A surface built largely from loops, with charged and hydrophobic groups side by side, poses a chemical problem: a binder must cover the greasy patches while compensating for the water it strips from polar groups. Here a nanobody faces such a site on a cysteine-rich CPCC domain-containing protein from Methylorubrum.

Target sequence: MDTDSSRADHSCPCCRCLTLDERGRFEIGPVCFWEDDGQDDRDADIVRGGPNRGLSLTEARRNYATCGAADPIDLPHVRPPTASER

Starting nanobody: QVQLVESGGGLVQAGGSLRLSCAASGSIFGPVKYGWYRQAPGKQREVVATSMYNGLTFYADSVKGRFTISRDNDKNTVDLQMNNLKPEDTADYYCRAVLLDPDGDIYMYWGQGTQVTVSS

Co-folded model of the target and the binder:
């Protein structure tokens, strides 16, 4: 589960930006800071209690739309997507 | 430019304890988020514990009350105290560090892993 691909051609399930090299590898996208544990639409309402702590993907998506980060604690660290990431 | 080296793994009887340590070296600056992950043979890697840059900690449900993550920012170390070990805790354990560049880039580093085997 160790990838160093320079090609970010997978969408983050939270922000939908092309910031991931693979799905489900615990990559953190710089746009929203969601850590990709493999959740997607099918289990978006579940709080897994993993790397995203008490957040469901549904809540993270709402946070991103509202304030710009999956978890507001990460607002100081996120950045806008680049053109290629949209 | 950051190297992570885990130590402290080994063979232990069920009910026993181990302390894993991770030493980070190299160009470490800014807030660092540390985590311990584990991977049993044939299974997906999973998070065990996280130490956030703001001092908050988080634990997987399977280890709550048994494992404790701690860090020393002066020494750039992160430890995992594992108590009351069970055979299902058998895995390779990996340290991970996430560094934030002031320009907004994220740098993630993984250690090489240390093996923990819990015999019944």
């Amino acid at each position: 589960m160790d990838t160093d691909s320079s090609r970010a051609d997978h969408s983050c399930p939270c922000c939908r930006c092309l910031t991931l090299d693979e799905r489900g590898r615990f990559e953190i996208g710089p746009v929203c800071f969601w850590e990709d544990d493999g959740q997607d639409d099918r289990d978006a309402d579940i709080v897994r209690g993993g790397p995203n702590r008490g957040l469901s993907l549904t809540e993270a998506r709402r946070n991103y739309a509202t304030c710009g980060a999956a978890d507001p604690i990460d607002l100081p660290h996120v950045r806008p997507p680049t053109a290629s990431e949209r | 430019q950051v190297q992570l080296v885990e130590s402290g793994g080994g063979l232990v009887q069920a009910g026993g304890s181990l302390r894993l340590s991770c030493a980070a070296s190299g160009s470490i600056f800014g807030p660092v988020k540390y985590g311990w992950y584990r991977q049993a043979p044939g299974k997906q890697r999973e998070v065990v514990a996280t130490s956030m840059y703001n001092g908050l900690t988080f634990y997987a449900d399977s280890v709550k009350g048994r494992f404790t993550i701690s860090r020393d920012n002066d020494k750039n170390t992160v430890d995992l105290q594992m108590n009351n070990l069970k055979p299902e805790d058998t895995a390779d354990y990996y340290c991970r560090a996430v560094l934030l560049d002031p320009d907004g880039d994220i740098y993630m580093y993984w250690g090489q892993g240390t093996q923990v085997t819990v015999s019944s």

All structures and binding effects here are computed, and only experiments could confirm them. Each design mutates the template, meaning the best nanobody so far, so mutations always refer to the binder.

## Design 1

What does I106M, in the binder's CDR3 loop, do?

Its predicted effect is negative, and the template stays. Flexible methionine replaces branched isoleucine, but neither nanobody can be placed reliably on the target, so contacts cannot explain the decline.

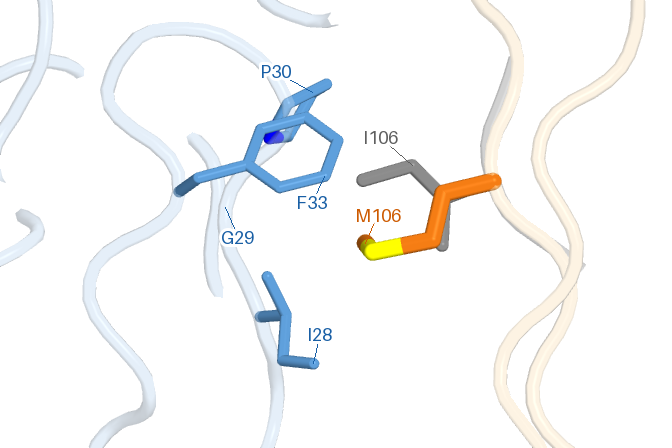
I106M beside target I28, G29, P30 and F33, with the old side chain gray, the new one orange and target residues blue. These views use one predicted model apiece and draw its polar contacts as dashes; a bond that most other predictions lack is treated as absent in the text.

## Design 2

How does I106V fare at the same position?

The predicted effect is strongly positive, making this the template. A defined pose emerges, with V106 against target P30 and F33. Valine is smaller than isoleucine or methionine, which suggests that this hydrophobic patch offers limited room.

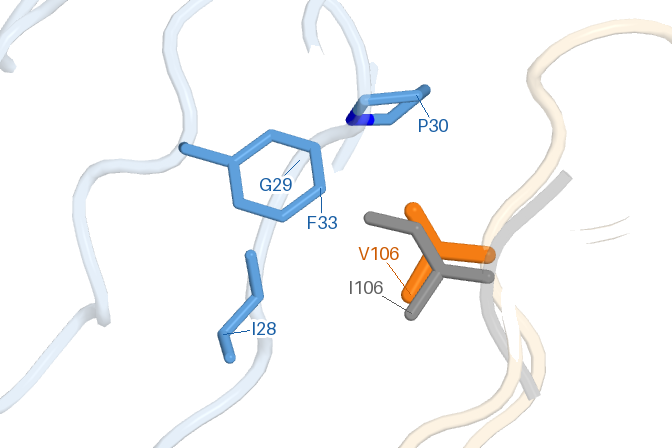
I106V beside target I28, G29, P30 and F33.

## Design 3

What follows from M52P in CDR2?

A strongly negative predicted effect follows, and the mutation is dropped. M52 only grazes target R53 and D74, yet with proline the pose becomes uncertain. Proline's restricted backbone may distort the loop.

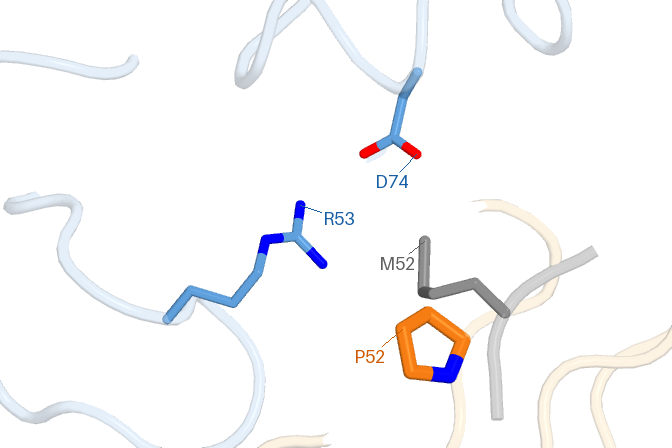
M52P near target R53 and D74.

## Design 4

What happens with Y53D, also in CDR2?

The predicted effect is large and positive, so D53 joins the template. Tyrosine rests against target F33 and H77, whereas aspartate hydrogen-bonds to H77. Binder L56 now meets target R53, and binder F58 meets target G49 and G50, although binder G104 loses its backbone hydrogen bond to target R79. A smaller, polar residue may let CDR2 settle closer.

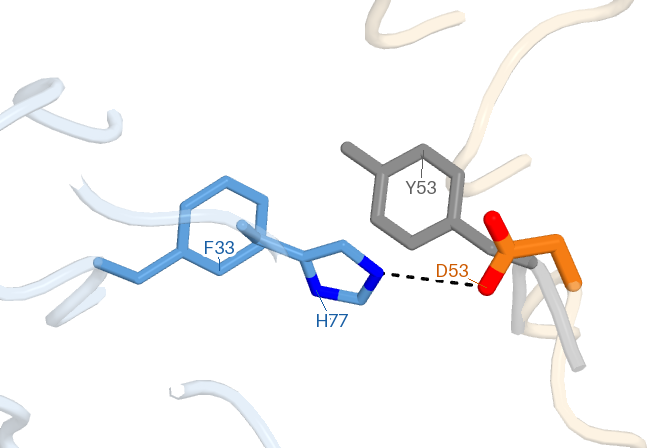
Y53D with target F33 and H77.

## Design 5

How do N54W and F58I in CDR2 combine with R96S and G104D in CDR3?

Their predicted effect is strongly negative; the template stands. Previously, F58 lies against target G49, G50 and R53, while R96 bonds to the target's F26 backbone and forms a salt bridge with its E35. N54 skims target I73, and G104 target P30 and R79. No reliable pose remains, and no single mutation can be blamed.

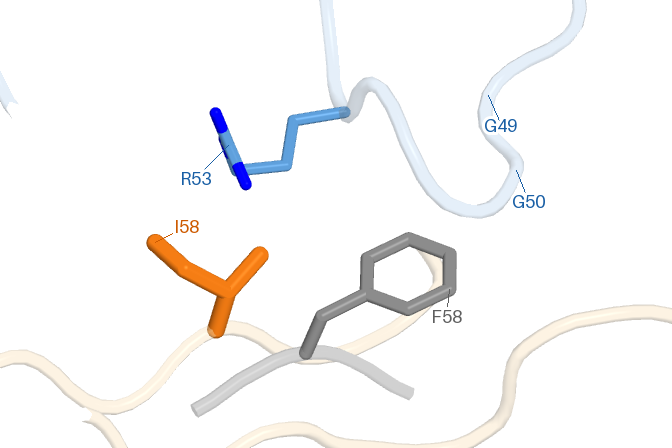
F58I with target G49, G50 and R53.

## Design 6

What does D103E in CDR3 change?

The predicted effect is neutral, and D103 stays. Both acids merely brush target R79, so the extra length appears to add nothing.

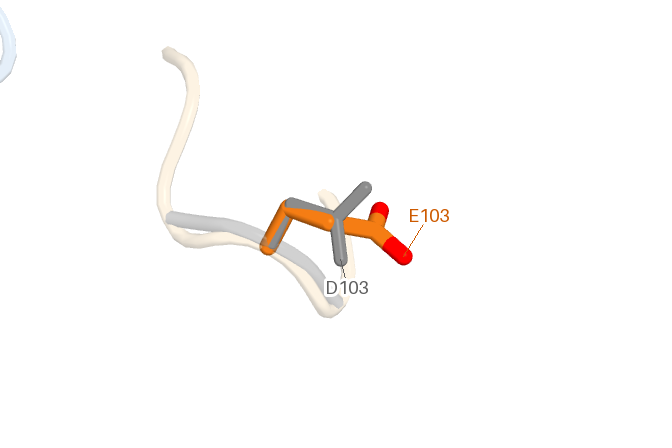
D103E, with no target residue near enough to draw.

## Design 7

What comes of M52S and F58N in CDR2 with G104L and M108E in CDR3?

The set has a strongly negative predicted effect and is discarded. The pose becomes uncertain, where before F58 meets target G49, G50 and R53, M108 meets target E27 and I28, and M52 and G104 make light contacts. Glutamate at 108 might repel target E27, but that mutation is not tested alone.

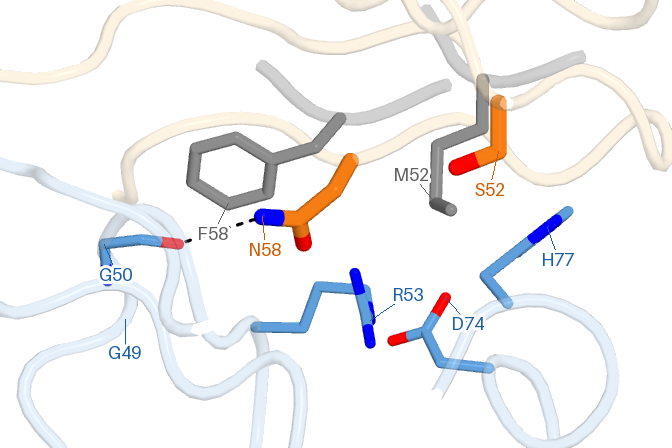
F58N and M52S with target G49, G50, R53, D74 and H77.

## Design 8

How does CDR3 respond to L100F?

The predicted effect is strongly negative, so leucine remains. Both side chains lie against target H77. Binder K33, V98 and G104 gain contacts with target P51, F33 and R79 respectively, while binder L56 loses its packing with target R53. The bulkier ring may shift the interface, but these contacts do not explain so large a decline.

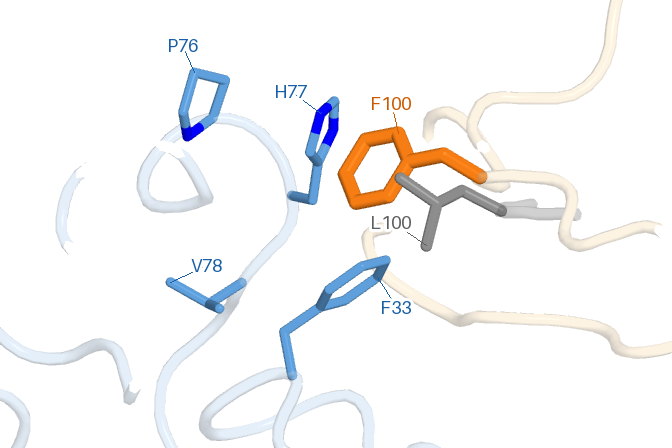
L100F among target F33, P76, H77 and V78.

## Design 9

What does R96K do in CDR3?

Its predicted effect is negligible, and the template keeps arginine. Lysine preserves the hydrogen bond to the target's F26 backbone and the salt bridge to its E35, while binder W110 gains contact with F26. Either positive side chain seems to serve.

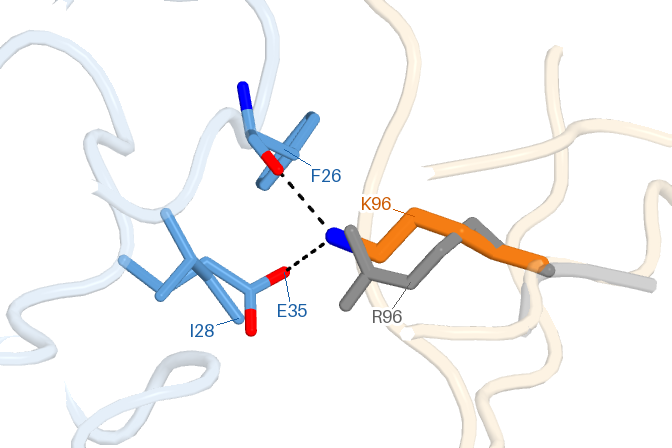
R96K with target F26, I28 and E35.

## Design 10

What if D53N in CDR2 accompanies L100I, D103N and D105N in CDR3?

The net predicted effect is neutral, and none is retained. N53 only grazes target H77, losing the hydrogen bond, while I100 reaches target F33 as well as H77. At target R79, N103 remains marginal, N105 replaces a salt bridge with a hydrogen bond, and binder G104 adds a backbone bond. Gains may offset losses.

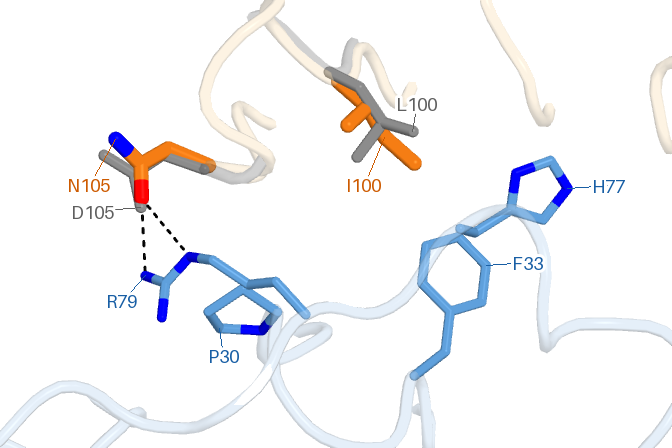
L100I and D105N with target P30, F33, H77 and R79.

## Design 11

How does V32A in CDR1 fare alongside M52R, L56I and F58N in CDR2?

The predicted effect is positive, and all four enter the template. A32 nestles against target H77, which valine only brushes. Replacing methionine's faint contacts, R52 lies along target I73 and D74 and forms a salt bridge with D74, despite the like charge of nearby target R53. Position 56 moves from target R53 to I73. N58 keeps contact with target R53 and trades the ring's glycine packing for a hydrogen bond to the target's G50 backbone.

Binder K33 also gains a bond to the target's P51 backbone, and binder V98 meets target F33. Better polar pairing may help, but the credit belongs to the set.

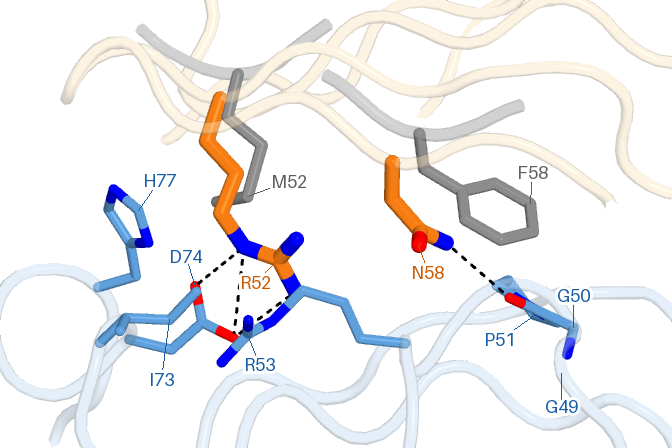
F58N and M52R with target G49, G50, P51, R53, I73, D74 and H77.

## Design 12

What results from R52N and N58G in CDR2 plus L100M and D105N in CDR3?

A large negative predicted effect leaves the template unchanged. N52 lacks the salt bridge to target D74, G58 lacks the bond to target G50, and N105 lets go of target R79. M100 still meets target H77. Binder A32 and I56 gain packing, but binder K33 nears the like-charged target R53. The lost polar pairs probably outweigh the gains.

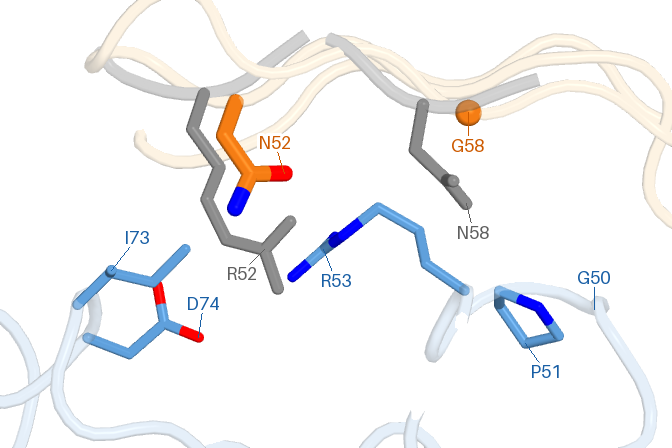
R52N and N58G with target G50, P51, R53, I73 and D74.

## Design 13

What about A32L in CDR1, N58H in CDR2, and R96S and V98S in CDR3?

Their predicted effect is strongly negative, so none is kept. L32 adds contact with target F33, and H58 bonds to the backbones of target G49 and G50. However, S96 abandons target F26 and E35, and S98 only skims target I28, where valine covers I28 and F33. Binder K33 loses its backbone partner, and binder R52 its packing. The serines may be too short to replace what they remove.

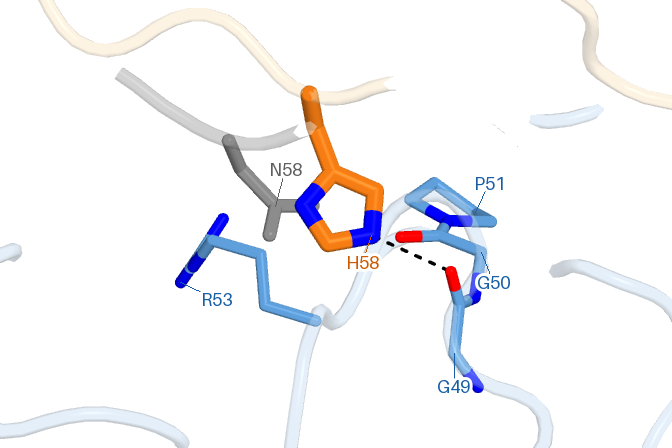
N58H with target G49, G50, P51 and R53.

## Design 14

How does CDR2 take D53L?

The predicted effect is strongly negative, and aspartate stays. Leucine's side chain cannot hydrogen-bond to target H77, and no dependable pose is found. Together with the tyrosine and asparagine results, this suggests a preference for a small polar residue.

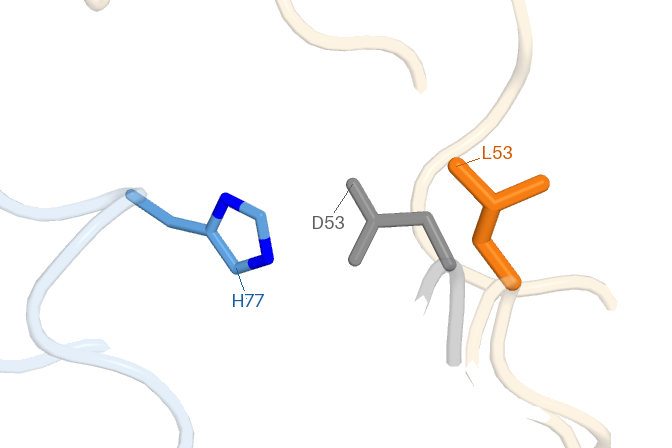
D53L beside target H77.

## Design 15

What do A32V in CDR1, R52S in CDR2, and G104L and D105N in CDR3 produce?

They produce a strongly negative predicted effect and are dropped. V32 loses target H77, S52 loses target I73 and D74, and binder V98 leaves target F33. L104 presses closer to target R79, but N105 retains only a glancing contact there. Losing the salt bridges to D74 and R79 together may contribute.

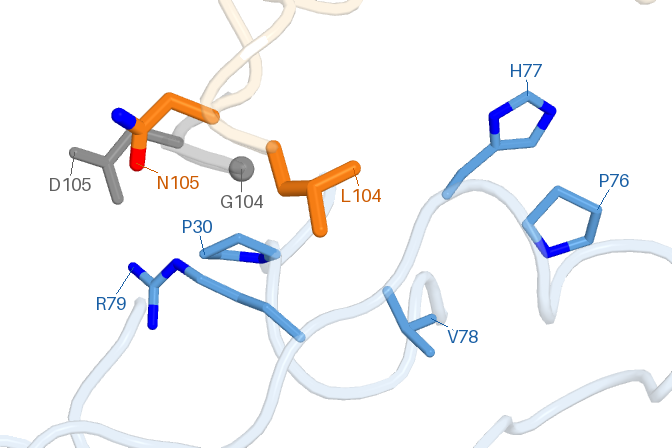
G104L and D105N with target P30, P76, H77, V78 and R79.

## Design 16

How do A32L in CDR1, D53G in CDR2, and L100N and G104S in CDR3 perform?

Jointly their predicted effect is strongly negative; the template holds. L32 and N100 still meet target H77, L32 adds target F33, and S104 leans on target R79. But G53 loses the hydrogen bond to H77, and binder K33, R52 and I56 lose contacts with target P51, D74 and I73 respectively. Glycine may loosen CDR2, though its role is not isolated.

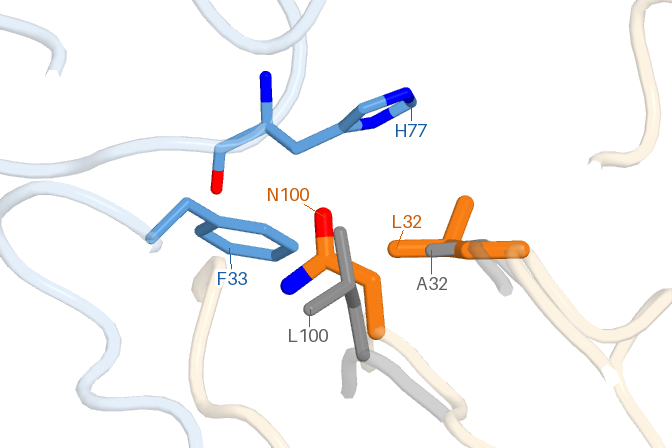
A32L and L100N with target F33 and H77.

## Design 17

What does D103A do in CDR3?

The predicted effect is essentially nil, and the template is unchanged. Alanine skims target R79 just as aspartate does, suggesting that this charge is dispensable.

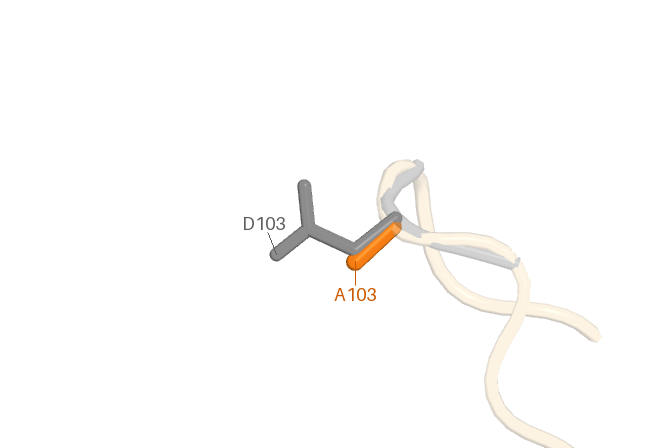
D103A, with no target residue near enough to draw.

## Design 18

What does the CDR3 mutation D105N do alone?

Its predicted effect is neutral, and D105 stays. The salt bridge to target R79 becomes a hydrogen bond, which apparently suffices. This mutation alone therefore cannot account for designs 12 and 15.

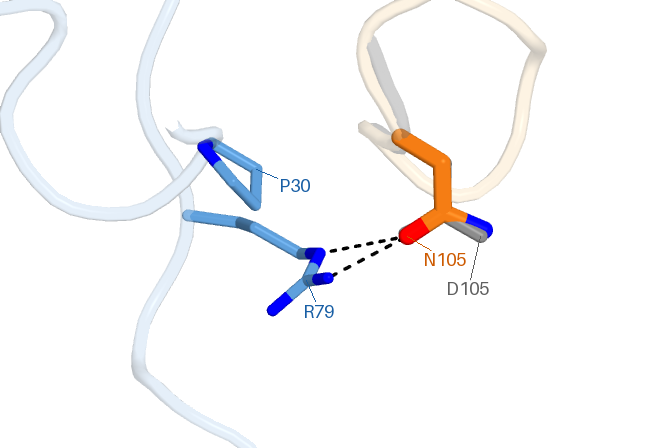
D105N with target P30 and R79.

## What the target wants

The best overall is design 11, which carries V32A, M52R, Y53D, L56I, F58N and I106V. Their predicted effect relative to the start is strongly positive, and the interface is modelled with confidence.

Final nanobody: QVQLVESGGGLVQAGGSLRLSCAASGSIFGPAKYGWYRQAPGKQREVVATSRDNGITNYADSVKGRFTISRDNDKNTVDLQMNNLKPEDTADYYCRAVLLDPDGDVYMYWGQGTQVTVSS

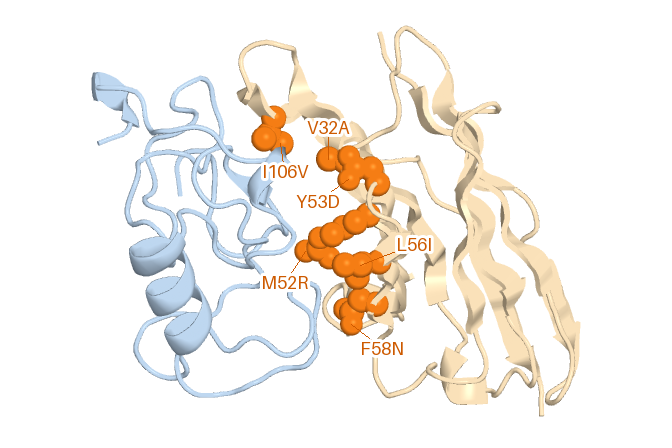
The final complex, with the target pale blue, the binder pale orange and side chains that differ from the start as orange spheres.

The predictions most clearly favor compact valine at binder position 106, against target I28 and P30, and a small polar residue at 53, facing target H77. They also favor arginine or lysine at 96 for target E35, which binder K33 and Y37 engage too. Binder V98, L100 and M108 supply hydrophobic cover across target I28, F33 and H77, while framework residues Y37, R45 and V47 cover target F26, G50 and P51.

Binder A32, R52, I56 and N58 are favored as a group, offering close packing, a charge for target D74 and a hydrogen bond for the target's G50 backbone. Position 103 is tolerant, and 105 accepts aspartate or asparagine opposite target R79.

In the binder, the predictions disfavor proline at 52, leucine or tyrosine at 53, phenylalanine at 100, isoleucine or methionine at 106, and combinations that give up several polar pairings, even when they add packing elsewhere.